# Designing a minibinder for a Bacillota nuclear transport factor 2 family protein

Target sequence: MENKFEEKIKNRLHRAWEEWKPGYEDWIKWSDGLYAPDATIIAIGDEPQRFKDYQKSMKDQRDMFAMDMGAIENCVAEDKTVAISYKMYLTPNQTMGKLEAGKTITIKVTEFNTFAEIPGYDEPMVTRLELISNSL

Starting binder: SLTPAEEADILIDEAEELAKEVKDPEKKKEMEDAVKYVRKHGKGVGGFILDIAKAMIEHFEELLQ

Backbone model:
């Protein structure tokens, strides 16, 4: 009984990873289905911001790189939070110093996603994302 | 007190100055094109853009050595 919600949110994230798509417009739809409208994000080195603003910022990243998301490698849930790790594959669209056009690089990502049941939604939604990755 | 985005802007400006010191016209153009491209997308996630700027500076400095 006490682990029922933890299993629900772990399963939700695994399904999200199966449904993830690389294009910006597809990613917006994907992220709108997972993150609550007023969700917050804390990315490495940044102050907390609204996830909606983060979505807008990600347009530039997705214009600069073809992005592909690797499978979930670790997944641990406690209470309302799921911690996951995975790889993200970035292929520069244009050479930017060491970052060579067409040459894929790998970054390792760890996320903490805090879920809540929100009126008006059929599934738990992420209300807080903390994002940690290695440097390029 | 500088945000990652502000720090990135400073490093992008430094990369532009380094590109001016390159003598090989072909490499100079490549470096200038890279700076222009990164600056064009400078509204991305601040920490991510900063990482790119650092990687660009490091490479440019190697080319000048």
């Amino acid at each position: 009984m006490e682990n029922k919600f933890e299993e629900k949110i772990k399963n939700r994230l695994h399904r999200a990873w199966e449904e993830w798509k690389p294009g910006y417009e597809d990613w917006i739809k994907w992220s709108d289905g997972l993150y609550a409208p007023d969700a917050t994000i804390i990315a490495i080195g940044d102050e907390p911001q609204r996830f909606k603003d983060y979505q807008k910022s990600m347009k530039d990243q997705r214009d600069m790189f073809a992005m592909d998301m690797g499978a979930i490698e670790n997944c641990v849930a406690e209470d309302k939070t799921v911690a996951i790790s995975y790889k993200m594959y970035l292929t520069p669209n244009q050479t930017m110093g060491k970052l060579e056009a067409g040459k894929t690089i790998t970054i390792k990502v760890t996320e903490f996603n805090t879920f809540a049941e929100i009126p008006g939604y059929d599934e738990p939604m992420v209300t807080r994302l903390e994002l940690i990755s290695n440097s390029l | 007190s500088l945000t990652p985005a502000e720090e990135a802007d400073i490093l992008i400006d430094e990369a532009e100055e380094l590109a001016k010191e390159v003598k090989d016209p072909e490499k100079k153009k490549e470096m200038e094109d890279a700076v222009k491209y990164v600056r064009k997308h400078g509204k991305g996630v601040g920490g991510f853009i900063l990482d790119i700027a650092k990687a660009m500076i490091e490479h440019f400095e190697e080319l000048l050595q």

None of these binders has been made or tested; all structures and binding effects are computed predictions.

## Helix 2 and the following loop

Q: Does aspartate in place of the binder's Ala34 gain or lose predicted affinity?

A: It loses affinity, and the starting design remains the running best. Ala34, on helix 2, only grazes target Thr95, Met96 and Gly97. With aspartate, no reliable complex emerges, perhaps because a charge is unwelcome beside Met96.

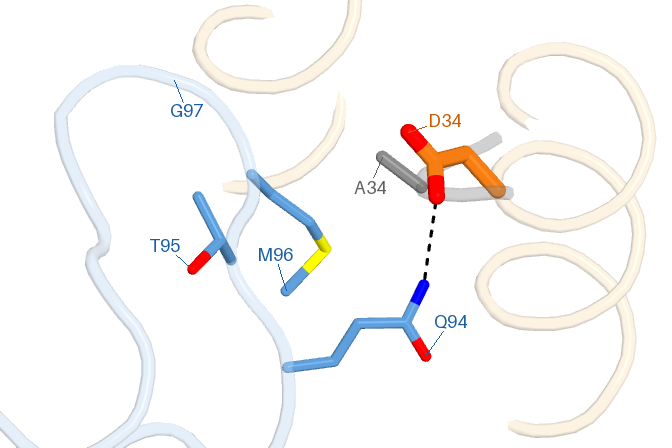
Aspartate (orange) in place of Ala34 (gray), near target Thr95, Met96 and Gly97 (blue). Only one of the repeated predictions is pictured each time, with dashes for its possible hydrogen bonds; the discussion ignores those that don't recur across predictions.

Q: What is your best estimate for histidine in place of Val45 together with tyrosine in place of Phe60?

A: Binding strengthens greatly, by this estimate, and this candidate becomes the running best. In the loop, Val45 lies against target Tyr54 and Gln61, whereas histidine hydrogen-bonds to Asp46 and Gln61 and touches Ser57. On helix 3, Tyr60 settles onto target Gly97, which phenylalanine only brushes. This comparison alone cannot divide the credit.

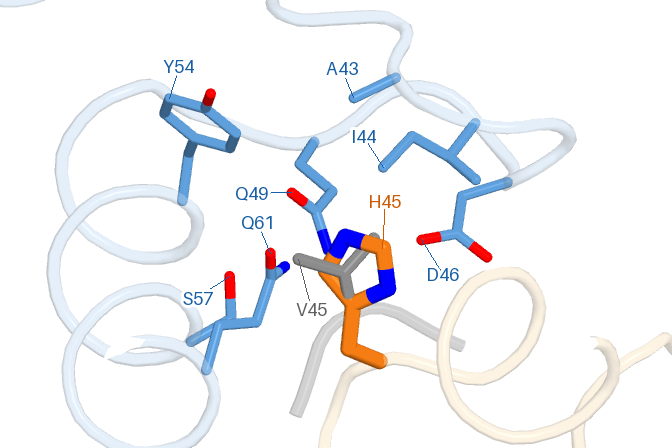
Histidine in place of Val45, near target Asp46, Tyr54, Ser57 and Gln61.

Q: Suppose valine returns in place of His45. Would the binder be poorer?

A: No, it is predicted to be about as good, and histidine stays. Valine trades the hydrogen bonds for its earlier contacts with target Tyr54 and Gln61. Tyr60 is therefore the likely source of the previous gain.

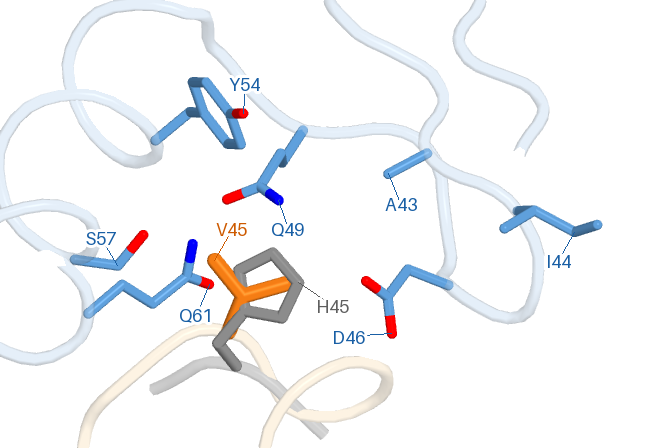
Valine in place of His45, near target Asp46, Tyr54 and Gln61.

Q: Briefly: phenylalanine in place of Tyr37, isoleucine in place of Tyr60, and binding?

A: The pair severely impairs predicted binding and is dropped. Phe37 still meets target Met64, Gln94 and Met96 but lacks the hydroxyl that bonds to the Asp63 backbone. Ile60 loses hold of target Gly97. Either loss could be responsible.

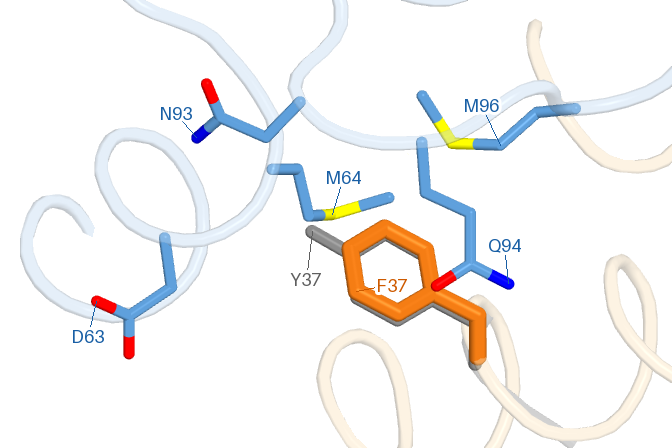
Phenylalanine in place of Tyr37, near target Asp63, Met64, Gln94 and Met96.

## Helix 3 and its neighbours

Q: Is it correct that leucine in place of Phe48 outperforms the running best?

A: No, it is predicted to underperform, so Phe48 stays. Both side chains, early in helix 3, touch target Gln61, Phe65 and Leu136, though the binder's Ala55 now loses target Leu99. The larger, flat ring probably fills this hydrophobic site better.

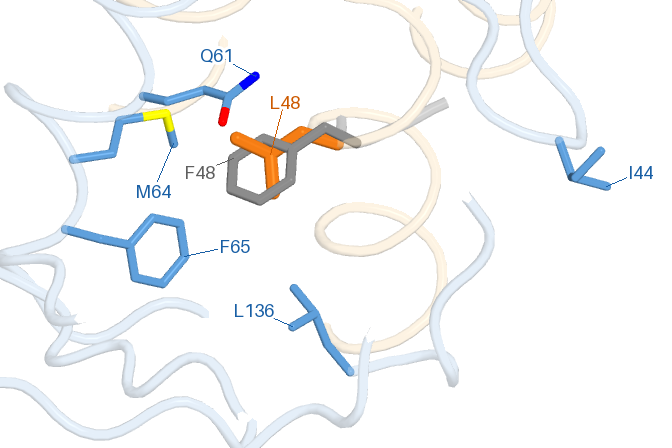
Leucine in place of Phe48, near target Gln61, Phe65 and Leu136.

Q: Does asparagine in place of Phe48 gain or lose affinity?

A: It loses a great deal of predicted affinity and is discarded. Asparagine hydrogen-bonds to target Gln61 but gives up Phe65 and Leu136, and binder backbone bonds to target Gln94 and Asp46 disappear. A polar bond seems poor compensation for hydrophobic burial.

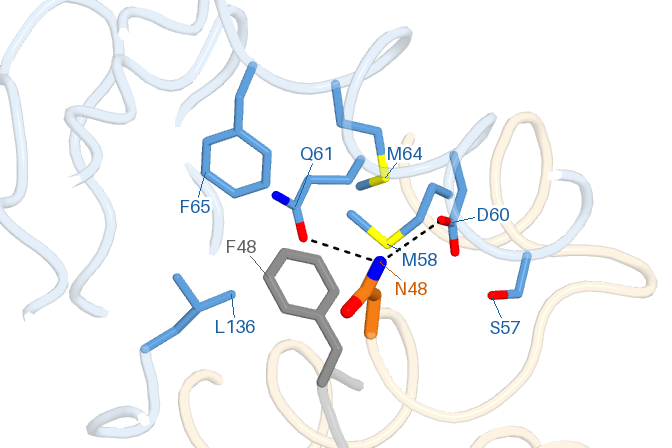
Asparagine in place of Phe48, near target Gln61, Phe65 and Leu136.

Q: Could you estimate the effect of methionine in place of His45 with leucine in place of Phe48?

A: Binding weakens, by this estimate, and neither is kept. Met45 exchanges hydrogen bonds for packing against target Gln61 and Met64. Leu48 misses target Phe65, while the binder's Ile49 and Ile52 leave Met64. Leucine is unfavorable alone, so methionine need not be to blame.

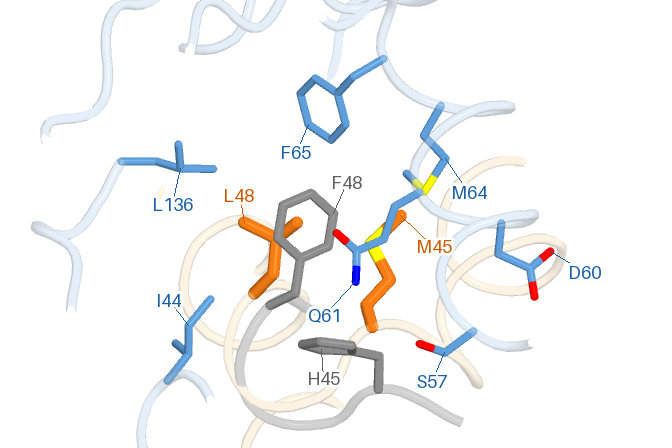
Methionine in place of His45 and leucine in place of Phe48, near target Gln61, Met64 and Phe65.

Q: Suppose lysine stands in place of Ile52. Would the binder be poorer?

A: Yes, far poorer in the prediction, so Ile52 stays. Isoleucine nestles among target Met64, Phe65, Met96 and Leu99. Lysine yields no dependable bound structure, probably because burying a charge in this greasy cluster is costly.

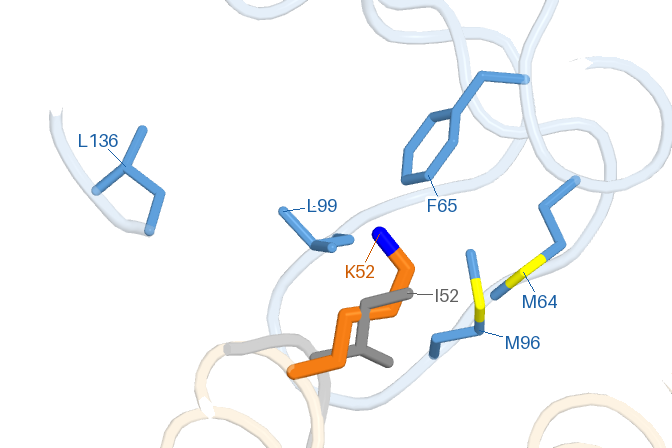
Lysine in place of Ile52, near target Met64, Phe65, Met96 and Leu99.

Q: Briefly: arginine in place of Tyr37, and binding?

A: It sharply impairs modelled binding and is set aside. Arginine keeps the bond to the target's Asp63 backbone and adds one to Gln94, but loses Met64 and Met96. Its long, charged side chain may sit badly beside those methionines.

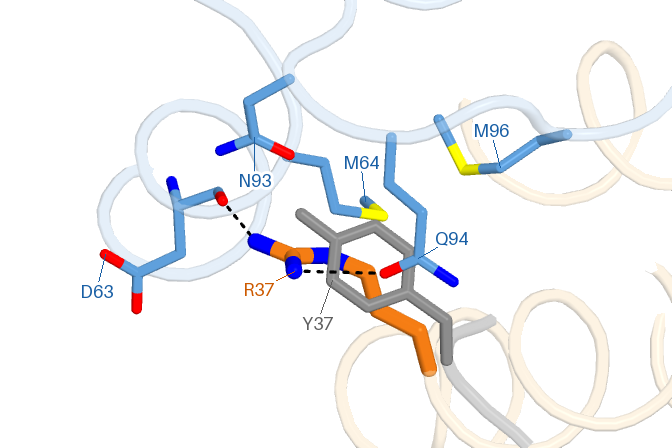
Arginine in place of Tyr37, near target Asp63, Met64, Gln94 and Met96.

Q: Is it correct that arginine in place of Gly47 outperforms the running best?

A: Yes, it is predicted to, and it becomes the running best. At the start of helix 3, the backbone bond to target Asp46 survives, while arginine adds hydrogen bonds to Ser135 and the backbones of Ser133 and Asn134. Reaching partners that glycine cannot plausibly explains the gain, although binder Tyr60 eases off target Gly97.

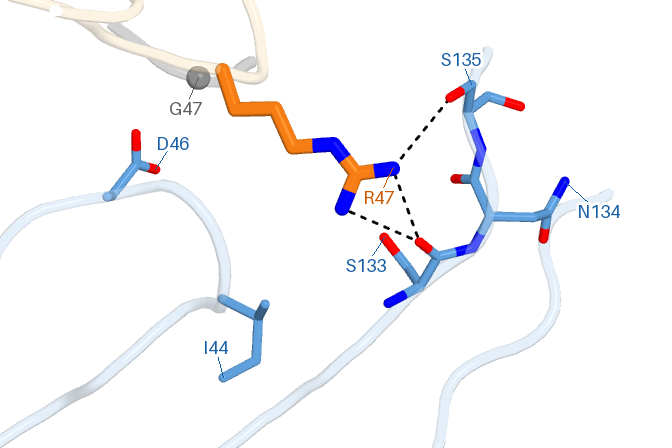
Arginine in place of Gly47, near target Asp46, Ser133, Asn134 and Ser135.

Q: Does tyrosine in place of Phe48, with glutamine in place of Tyr60, gain or lose affinity?

A: The pair loses much predicted affinity and is rejected. Tyr48 keeps target Gln61 and Leu136 but swaps Phe65 for Leu90, and Gln60 finds no lasting partner where tyrosine skims Gly97. A hydroxyl in a hydrophobic site or the missing ring at 60 could each be costly.

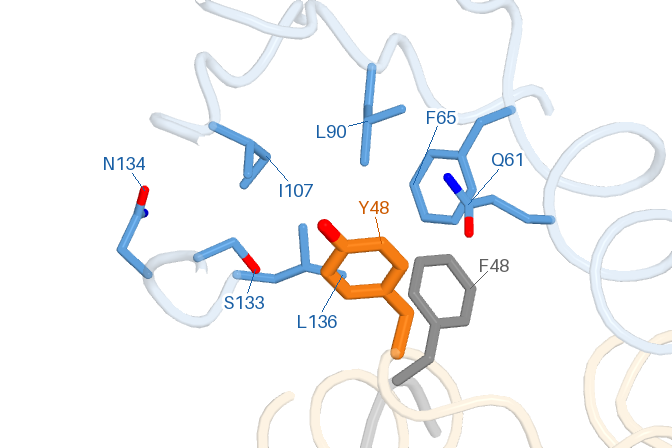
Tyrosine in place of Phe48, near target Gln61, Phe65, Leu90 and Leu136.

## Along the two interface helices

Q: What is your best estimate for tyrosine in place of His41 with leucine in place of Met56?

A: Binding weakens, by this estimate, and both are dropped. On helix 2, Tyr41 still touches target Asp60, Asp63 and Met64 but lacks histidine's hydrogen bond to Asp60. On helix 3, Leu56 meets target Met96 as methionine does. The lost bond is a suspect, but neither substitution is tried alone.

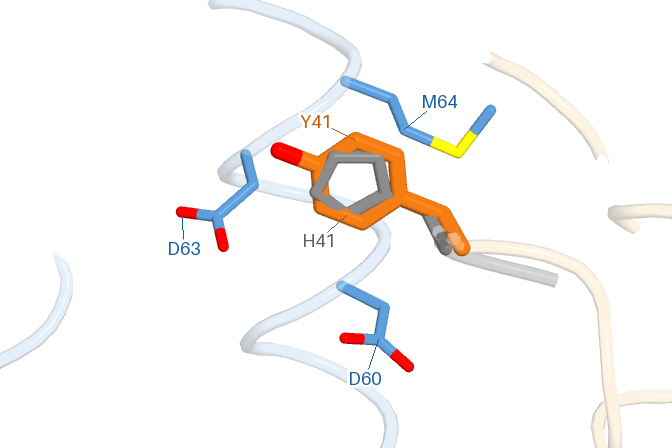
Tyrosine in place of His41, near target Asp60, Asp63 and Met64.

Q: Suppose valine stands in place of Asp51. Would the binder be poorer?

A: Yes, it is predicted to be much poorer, so Asp51 stays. Aspartate touches target Ser135 and Leu136 and hydrogen-bonds to the latter's backbone. Valine keeps only the Leu136 packing, and binder Arg47 loses its bond to target Ser133. This suggests a polar network that valine cannot support.

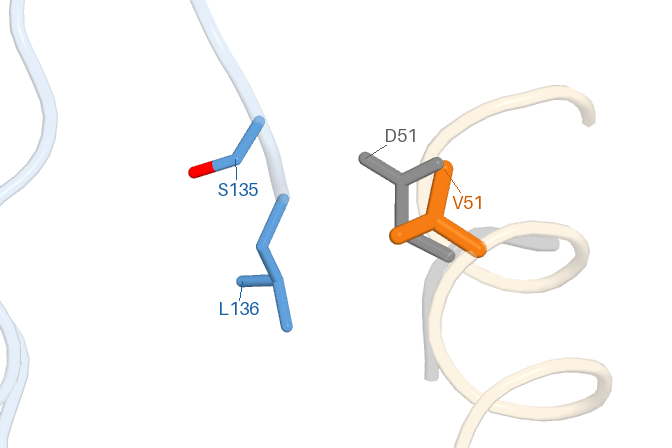
Valine in place of Asp51, near target Ser135 and Leu136.

Q: Briefly: phenylalanine in place of Met56, and binding?

A: It badly impairs predicted binding and is discarded. Flexible methionine rests against target Met96, whereas phenylalanine gives no trustworthy docked arrangement. The rigid ring may be too bulky.

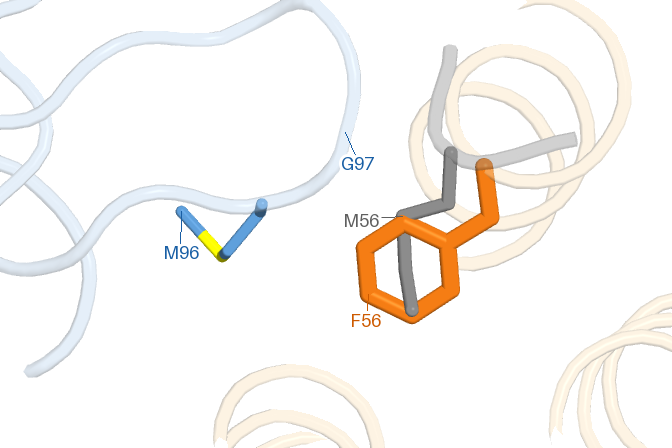
Phenylalanine in place of Met56, near target Met96 and Gly97.

Q: Is it correct that glutamate in place of His59 outperforms the running best?

A: Yes, in the prediction, and it becomes the running best. Late in helix 3, histidine touches target Gly97 and Lys98. Glutamate keeps only Gly97, but binder Ala55 gains a backbone-to-backbone hydrogen bond with Lys98. Negative charge near that lysine may also help, though Glu59 shows no salt bridge.

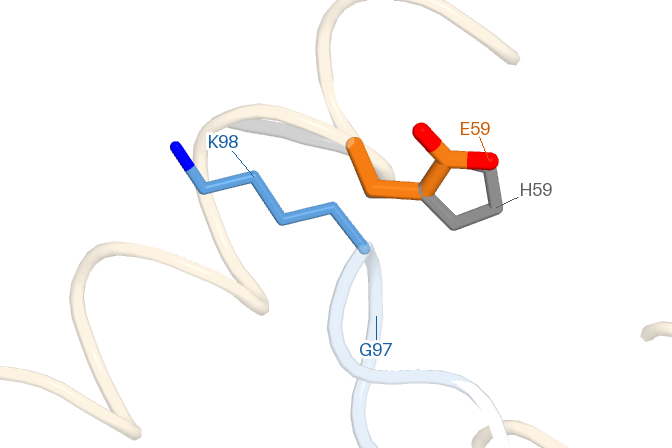
Glutamate in place of His59, near target Gly97 and Lys98.

Q: Does aspartate in place of Glu30 gain or lose affinity?

A: It loses predicted affinity, so Glu30 stays. Glutamate reaches from helix 2 to target Thr95. Aspartate has the same charge but is apparently too short to hold that contact, and binder Ala34 also loses target Met96.

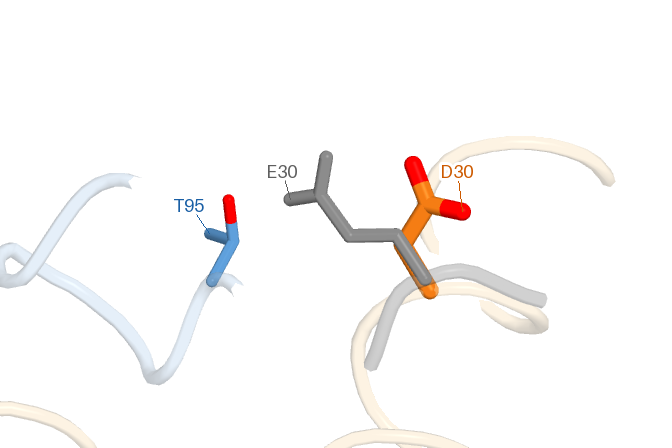
Aspartate in place of Glu30, near target Thr95.

Q: Could you estimate the effect of asparagine in place of both Tyr37 and His45?

A: Binding is about preserved, by this estimate, and the running best stands. Of tyrosine's target partners, Asn37 keeps only Gln94. Asn45 hydrogen-bonds to target Gln61, whereas histidine in the running best bonds to Asp60. New contacts, from binder Gly44 to target Gln49 and from binder Phe48 to target Met64, may compensate. Tyr37 thus appears dispensable in this combination.

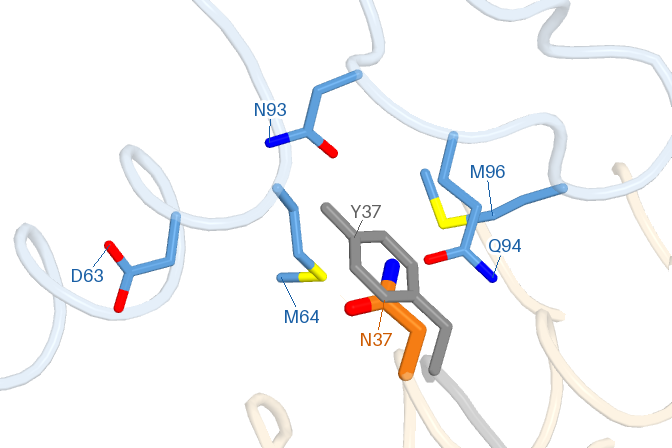
Asparagine in place of Tyr37, near target Asp63, Met64, Gln94 and Met96.

Q: Suppose isoleucine stands in place of Val38 and asparagine in place of Arg47. Would the binder be poorer?

A: Yes, far poorer as modelled, and neither is kept. On helix 2, Val38 presses against target Met96, while isoleucine only grazes Met64. Asn47 bonds to target Gly45 and Asp46 but gives up Ser133 and Ser135. Both losses may contribute.

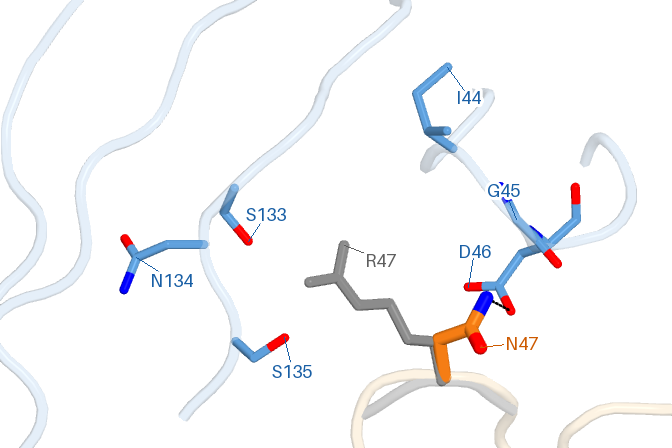
Asparagine in place of Arg47, near target Gly45, Asp46, Ser133 and Ser135.

## What the target asks of a binder

The best design carries His45, Arg47, Glu59 and Tyr60. Its interface is modelled with confidence, and it is predicted to bind far better than the start.

Final binder: SLTPAEEADILIDEAEELAKEVKDPEKKKEMEDAVKYVRKHGKGHGRFILDIAKAMIEEYEELLQ

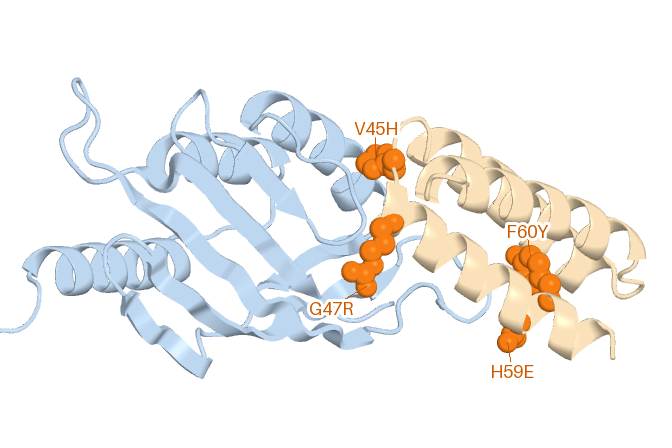
The whole final complex, with the target pale blue, the binder pale orange and side chains that differ from the start as orange spheres.

The predictions favor a hydrophobic center, with the binder's Phe48, Ile52 and Met56 covering target Met64, Phe65, Met96, Leu99 and Leu136. Around it, they favor long or polar side chains: Arg47 and Asp51 toward target residues 133 to 136, and Glu30 toward target Thr95. Near target Gly97 and Lys98, they favor the binder's Glu59 and, by inference, Tyr60. Binder Val38 and His41 make steady contacts, but their individual worth is untested.

Binder position 45 tolerates valine or histidine, and asparagine is tolerated at 37 and 45 together. The predictions disfavor aspartate at 34, arginine at 37, lysine at 52, a smaller or polar side chain at 48, valine at 51, a bulky ring at 56 and a shorter acid at 30.